# Recognition of an 8-oxo-dGTP diphosphatase by a minibinder

The target was the 8-oxo-dGTP diphosphatase of *Succinatimonas hippei*. Its binding site combined exposed β-strands with neighboring loops, and its partner was an 84-residue minibinder. All structures and binding effects described here were predicted by computation, not measured in a laboratory.

Target sequence: MDKKLVRVSAALIVKNKSFLAALRPVNKKLGGFWELPGGKVEPNEDPKDTCIREIREELNCNIKVNDKITVCTFDYPDFILQMDVFECELIKDNYPSLIEHSALQWVNAQNIFDFKWVPADRDFLPLIKEKYLL

Starting binder sequence: MEPEIILEGDIILDDTEYRILAFISPNSEASEDEESLQVTLINEDDEQPMILRVDVDPSLSDDEILEILKERAREFFYAPERRR

Backbone model:
Amino acid sequence: MDKKLVRVSAALIVKNKSFLAALRPVNKKLGGFWELPGGKVEPNEDPKDTCIREIREELNCNIKVNDKITVCTFDYPDFILQMDVFECELIKDNYPSLIEHSALQWVNAQNIFDFKWVPADRDFLPLIKEKYLL
Amino acid sequence: MEPEIILEGDIILDDTEYRILAFISPNSEASEDEESLQVTLINEDDEQPMILRVDVDPSLSDDEILEILKERAREFFYAPERRR
Repeated sequence: MDKKLVRVSAALIVKNKSFLAALRPVNKKLGGFWELPGGKVEPNEDPKDTCIREIREELNCNIKVNDKITVCTFDYPDFILQMDVFECELIKDNYPSLIEHSALQWVNAQNIFDFKWVPADRDFLPLIKEKYLL
Repeated sequence: MEPEIILEGDIILDDTEYRILAFISPNSEASEDEESLQVTLINEDDEQPMILRVDVDPSLSDDEILEILKERAREFFYAPERRR
């Protein structure tokens, strides 16, 4: 009956009325879906520090983490996801690169609904579009 | 240490001119029959709208590979949910 709770931090990296999406590799769960980059919060780790650590690991770049935009809960068959979403920005002279993901793409107001998003991210896309992309 | 550019060209997307640049992407999971490239676009303002991993037949000419890279870039730029 009691599902495991998985805590995740996700980075909304904003630039020029766009944000960065990452394509999950096909060999992973939900492969071929787009996501906000991020990862699991480790024991005794501040969720903002999770963003910084995961972006260095996944994208080889540095970010400034600003305020929390929202908290998203999603009920998967085998666990409950609780995701903090933070507004972030790239620190200058740092461009993201491909490490684990198959592609990176900047999402804008015109193409945001053309992406095949992981289910957990779908609920807050209208909020992101209204607040950051217009 | 800067990555070595193996191919480059120009592409226009939504009236913006980009350099299209390809680098060898060292990837032990690449198919034996293909070479894996990291492909990026960059415009005069240093904006990079996307980065793709593209596997190509290394026996193709540079011009043939470049055309494949441009077509993949157009596909992702205009229809990101579709992948081949």

At the outset, the binder's fourth strand and the preceding loop ran alongside target residues 102–106, with Pro49, Ile51 and Arg53 making backbone hydrogen bonds. The binder's helix and C-terminal loop met target Leu23, Trp34, Asp114 and Phe115. Each candidate carried replacements in the binder and was compared with the baseline, the best design up to that point.

## 1. Asp46Glu and Phe77Leu

With Asp46Glu and Phe77Leu, predicted binding was much weaker. Loop residue Asp46 had only grazed target Tyr95, as helical Phe77 had target Gln105. The candidate could not be placed reliably on the target, and those marginal contacts did not explain the loss.

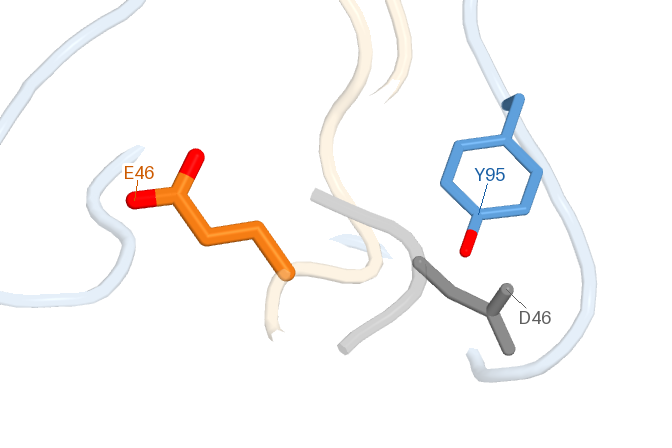
Asp46Glu near target Tyr95, with the candidate laid onto the baseline pose, the old side chain gray, the new one orange and the target blue. The close-ups each come from a single predicted structure, whose polar contacts are dashed; the text counts only contacts that most of the models share.

## 2. Leu52Ile, Pro80Ile and Arg83Pro

Leu52Ile, Pro80Ile and Arg83Pro together were predicted to destabilize the complex. Strand residue Leu52 and loop residue Arg83 had made little contact, but Pro80 had rested against target Asp114 and Phe115 while its backbone hydrogen-bonded to Trp34. Its rigid ring may have shaped the loop, although no dependable pose emerged to test this.

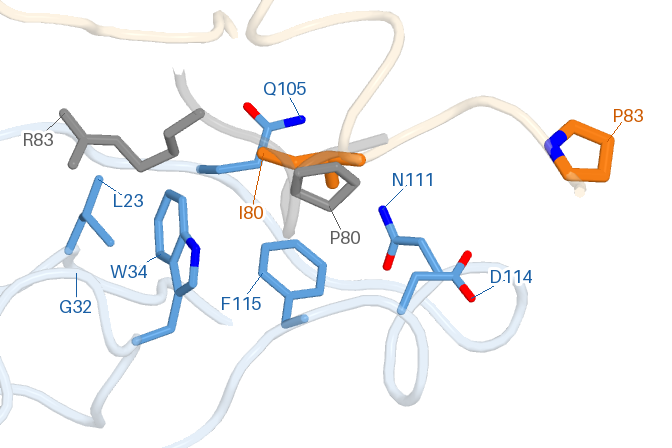
Pro80Ile and Arg83Pro with target Leu23, Trp34, Asp114 and Phe115.

## 3. Pro49Glu and Arg53Met

Computed binding went down with Pro49Glu and Arg53Met. Glu49 preserved the backbone pairing with target Trp106. Met53 still lay against target Leu98 but lacked arginine's hydrogen bonds to the backbone of His101 and Ser102. The binder also shifted, perhaps because that end of its strand was less firmly held.

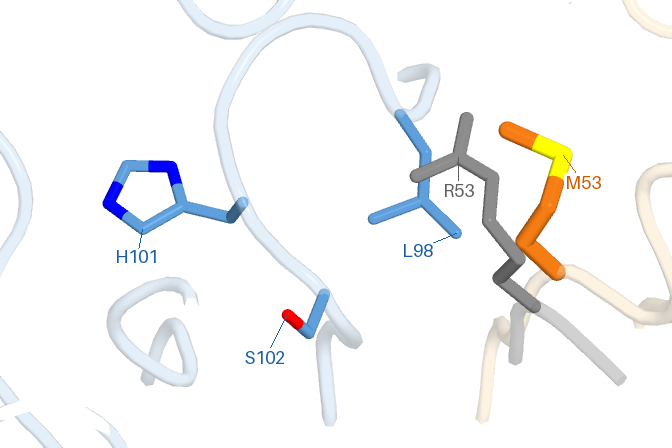
Arg53Met beside target Leu98, His101 and Ser102.

## 4. Gln48Val and Met50Ser

Gln48Val with Met50Ser was expected to reduce affinity greatly. Loop residue Gln48 had contacted target Tyr95 and Trp106, while Met50 on the strand had covered target Gln105. Shortening both side chains plausibly removed useful packing, but the new arrangement remained uncertain.

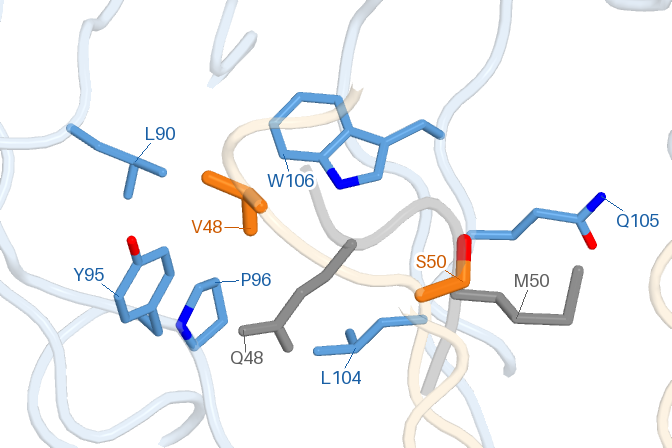
Gln48Val and Met50Ser near target Tyr95, Gln105 and Trp106.

## 5. Pro49His and Arg53Ser

The pair Pro49His and Arg53Ser was predicted to be deleterious. The original residues had secured opposite ends of the strand pairing, at target Trp106 and Ser102. No reliable pose was obtained, though serine was probably too short to reproduce arginine's reach to target Leu98 and His101.

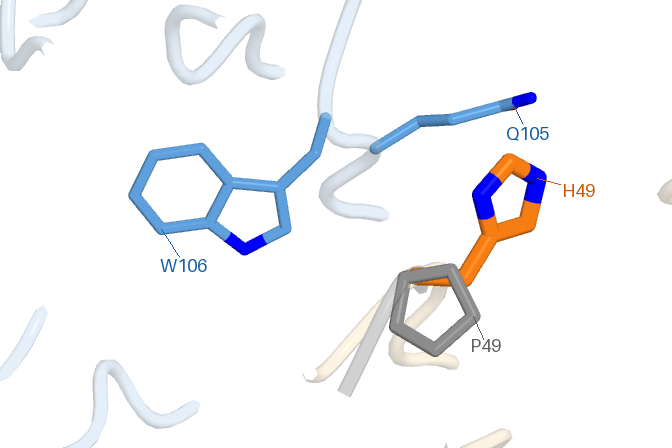
Pro49His beside target Gln105 and Trp106.

## 6. Met50His, Glu81Ser and Arg83Ile

With Met50His, Glu81Ser and Arg83Ile, predicted binding was stronger, and all three entered the baseline. Whereas Met50 had leaned on target Gln105, His50 lay against Trp106 and hydrogen-bonded to its backbone, using a ring that is both flat and polar. Ile83 turned a glancing contact with target Leu23 into hydrophobic packing, and binder Gln48 left target Tyr95 to bond with the Lys15 backbone.

These gains apparently outweighed the losses, which included Glu81's backbone bond to target Asp114 and its contact with Phe115. No single replacement could be credited.

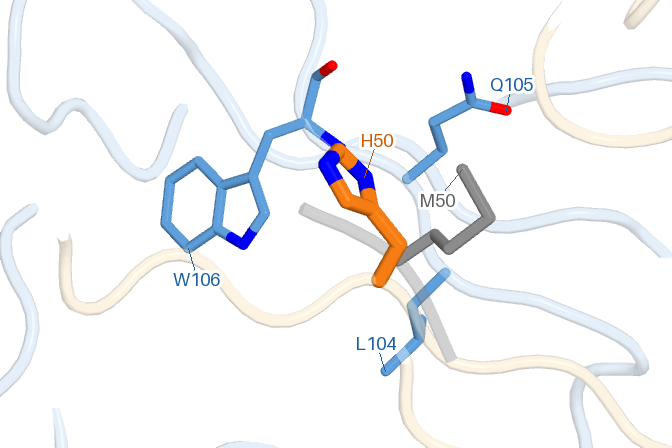
Met50His alongside target Leu104, Gln105 and Trp106.

## 7. Met1Val and Gln48Asp

Met1Val and Gln48Asp sent computed binding sharply down. Met1 had made no lasting contact, whereas Gln48 had nestled against target Lys15 and Trp106. Aspartate is shorter and lacks an amide to donate a hydrogen bond to the Lys15 backbone. That made it the likelier cause, although the candidate's position was unresolved.

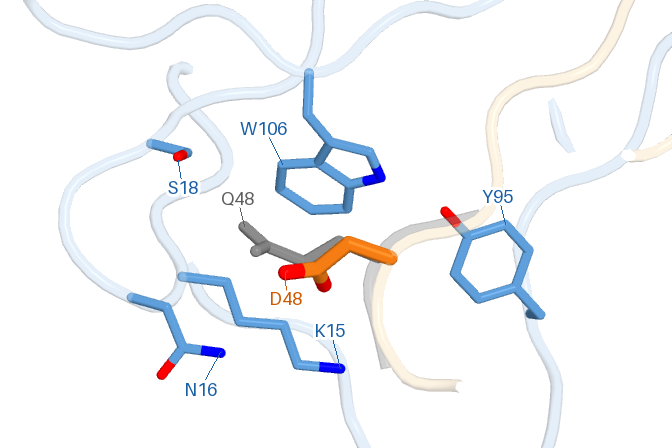
Gln48Asp among target Lys15, Asn16 and Trp106.

## 8. Phe76Met and Ser81Asp

Phe76Met and Ser81Asp were predicted to stabilize the complex greatly, and both were carried forward. On the helix, Phe76 had contacted target Trp34, Ala103 and Gln105. The more flexible Met76 settled against Gln105 and bonded to it through its own backbone.

Asp81 restored the backbone pairing with target Asp114, and binder Gln48 gained a hydrogen bond to target Asn16. Since the replaced residues bonded through their main chains, the benefit may have come from better seating of the binder.

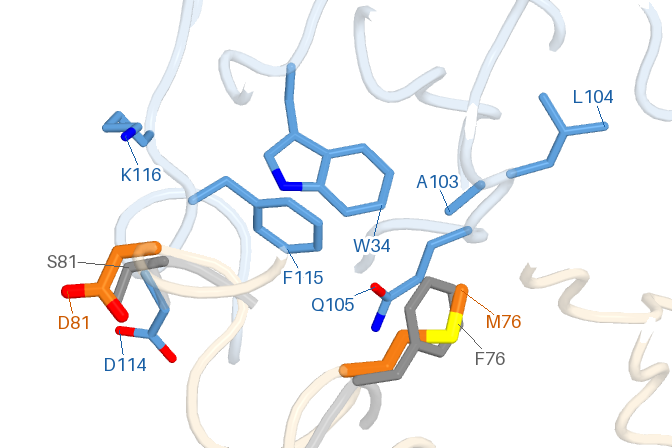
Phe76Met and Ser81Asp with target Trp34, Gln105 and Asp114.

## 9. Pro49Tyr and His50Tyr

Introducing Pro49Tyr and His50Tyr was expected to reduce affinity severely. Tyr49 added packing with target Tyr95. Tyr50 still touched target Gln105 but lost histidine's packing and hydrogen bond with Trp106, while binder Gln48 lost its bonds to target Lys15 and Asn16. Tyrosine's hydroxyl may have sat too far out to substitute for a histidine nitrogen.

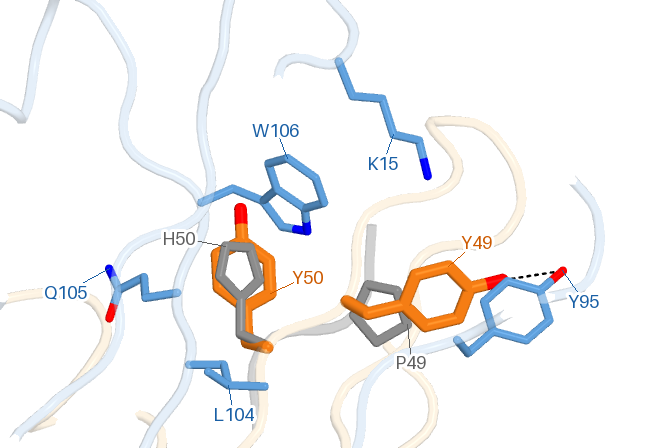
Pro49Tyr and His50Tyr near target Tyr95, Gln105 and Trp106.

## 10. Glu2Asn, His50Tyr and Pro80Ile

Predicted binding was far weaker for Glu2Asn, His50Tyr and Pro80Ile. Glu2 had no persistent partner, but His50 had engaged target Gln105 and Trp106, and Pro80 had engaged target Trp34, Asp114 and Phe115. Disturbing both patches at once may explain why no convincing pose was found.

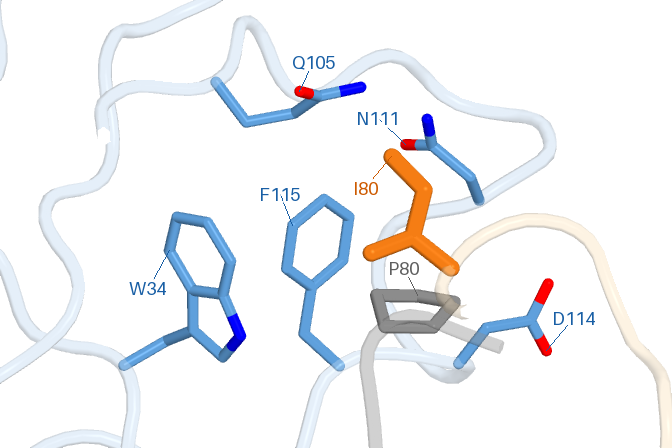
Pro80Ile near target Trp34, Asp114 and Phe115.

## 11. Pro49Tyr and Ile83Pro

Pro49Tyr combined with Ile83Pro was predicted to be strongly deleterious. Tyr49 again reached target Tyr95, while binder Gln48 lost its bond to target Asn16. Pro83 kept contact with target Leu23 but exchanged Trp34 for Gly32, plausibly a poor trade given the indole's broad hydrophobic surface.

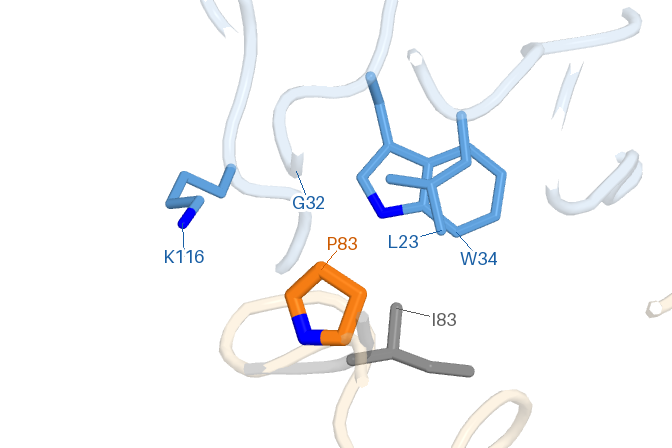
Ile83Pro with target Leu23, Gly32 and Trp34.

## 12. Glu2Asn and Asp81Ser

Computed binding fell steeply with Glu2Asn and Asp81Ser. Position 2 remained without a steady partner. Ser81 lost the backbone pairing with target Asp114 and merely brushed Gln110. The binder shifted, moving Met76 from target Gln105 toward Leu23 and Ala103, so the loss may have reflected a change in overall seating.

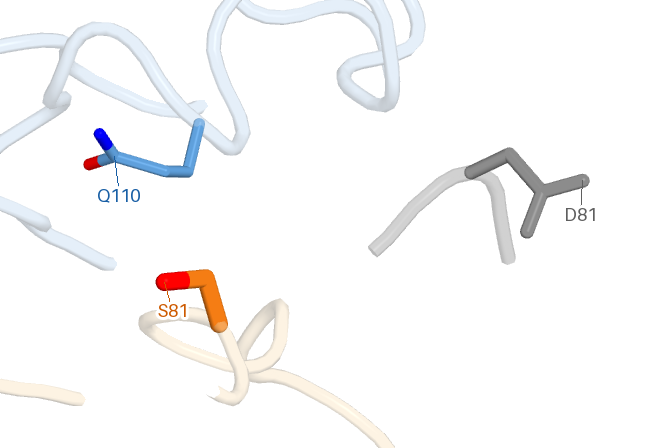
Asp81Ser near target Gln110, with the old binder laid onto the new pose.

## 13. Glu47Gly and Ile83Pro

Glu47Gly and Ile83Pro were predicted to destabilize the complex severely. Glu47 had only skimmed target Lys15 and Tyr95, whereas Ile83 had fitted against target Leu23 and Trp34. Glycine may have loosened one loop while proline compromised packing in the other, but no trustworthy pose was available.

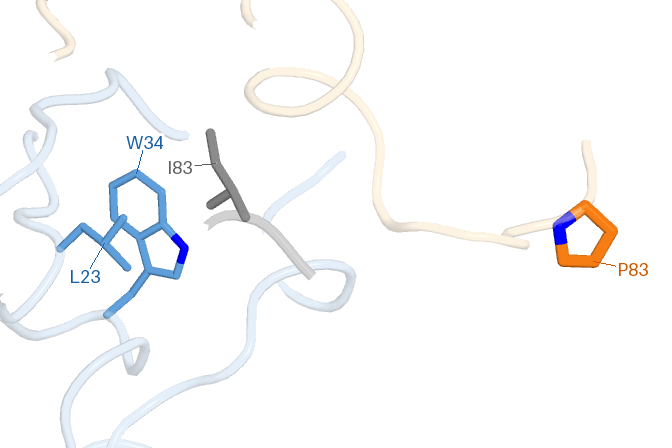
Ile83Pro near target Leu23 and Trp34, with the candidate laid onto the baseline pose.

## 14. Leu52Ile, Asp63Glu and Ile83Pro

A large reduction in affinity was expected from Leu52Ile, Asp63Glu and Ile83Pro. Ile52 retained contact with target Ala103, and helical position 63 stayed out of the interface. Pro83 kept target Leu23 but again lost Trp34, and binder Met76 lost its bond to target Gln105. With the other replacements conservative, proline was the likeliest cause.

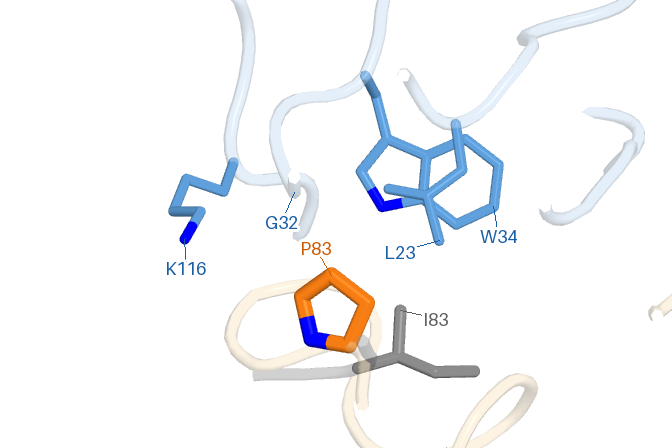
Ile83Pro among target Leu23, Gly32, Trp34 and Lys116.

## 15. Gln48Asp and Pro49Tyr

Gln48Asp and Pro49Tyr made predicted binding weaker. Asp48 gave up glutamine's hydrogen bonds to target Lys15 and Asn16 and scarcely reached Trp106. Tyr49 spread across target Tyr95, Pro96 and Trp106, but this extra packing apparently did not compensate.

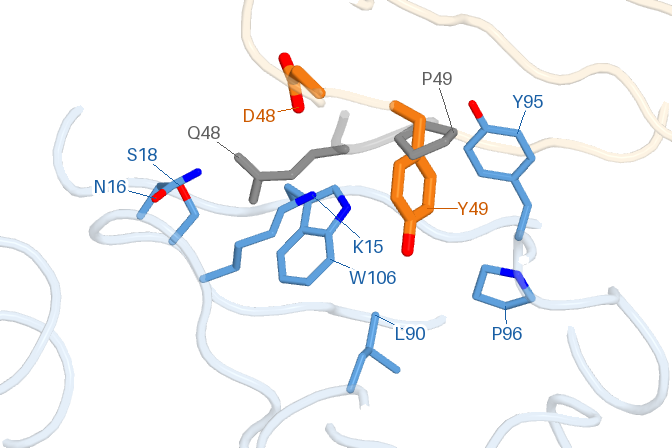
Gln48Asp and Pro49Tyr with target Lys15, Asn16, Tyr95, Pro96 and Trp106.

## 16. Gln48Asn, Phe77Tyr and Ile83Pro

Gln48Asn, Phe77Tyr and Ile83Pro were together predicted to be highly deleterious. Asn48, still an amide, preserved the bonds to target Lys15 and Asn16, and Tyr77 remained peripheral. Pro83, however, no longer packed against target Leu23 or Trp34, which again suggested that the trouble lay in the C-terminal loop.

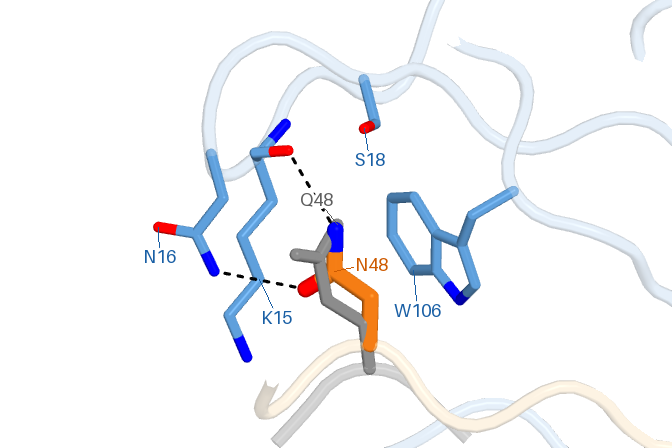
Gln48Asn beside target Lys15, Asn16 and Trp106.

## 17. Pro49Tyr and Asp81Ser

Pro49Tyr with Asp81Ser was predicted to be roughly neutral, and the baseline was retained. This time Ser81 kept the backbone pairing with target Asp114, so that bond did not require aspartate. New packing of Tyr49 against target Tyr95, and of Pro80 against target Trp34, may have offset Gln48's reduced contact with target Lys15 and Asn16. Both replacements were thus tolerated here, suggesting that their effects depended on context.

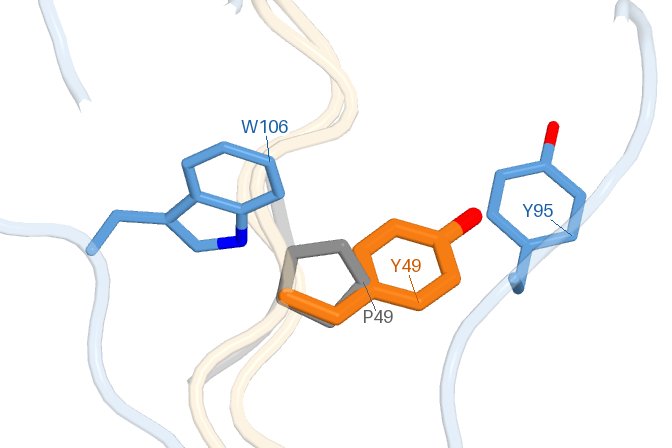
Pro49Tyr beside target Tyr95 and Trp106.

## The resulting design and the target's preferences

Candidate 8 was the best overall, with much stronger predicted binding than the starting design and a confidently modelled interface. It carried Met50His, Phe76Met, Glu81Asp and Arg83Ile.

Final binder sequence: MEPEIILEGDIILDDTEYRILAFISPNSEASEDEESLQVTLINEDDEQPHILRVDVDPSLSDDEILEILKERAREMFYAPDRIR

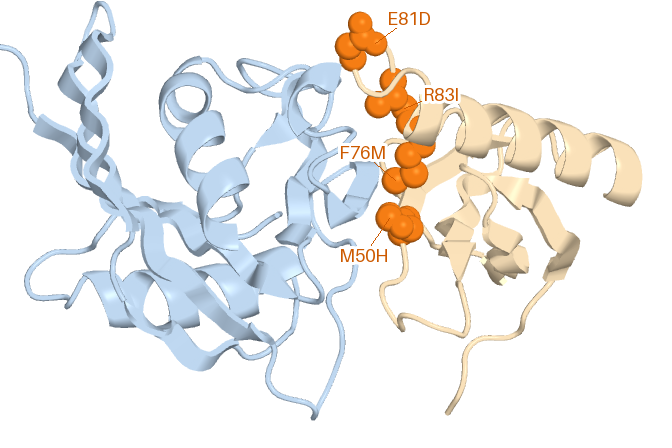
The final complex, with the target pale blue, the binder pale orange and side chains that differ from the start shown as orange spheres.

The predictions favored a binder strand paired with the target's backbone, with Ile51 bonded to target Leu104 and Arg53 to target Ser102. Aliphatic side chains at binder positions 51 and 52 covered target Leu98, Leu104 and Ala103. Nearby, an amide at position 48 suited target Lys15 and Asn16, and histidine at 50 offered target Trp106 both packing and a hydrogen bond.

At the second patch, the predictions favored methionine at binder position 76 against target Gln105, proline at 80 against target Asp114 and Phe115, and a branched hydrophobic residue at 83 against target Leu23 and Trp34. At position 81, backbone pairing with target Asp114 appeared to matter more than charge.

Predicted binding was weaker in every candidate that placed proline at 83 or tyrosine at 50, or that replaced Gln48, Arg53, Phe77 or Pro80. These were therefore the changes to avoid, with the reservation that none was examined alone.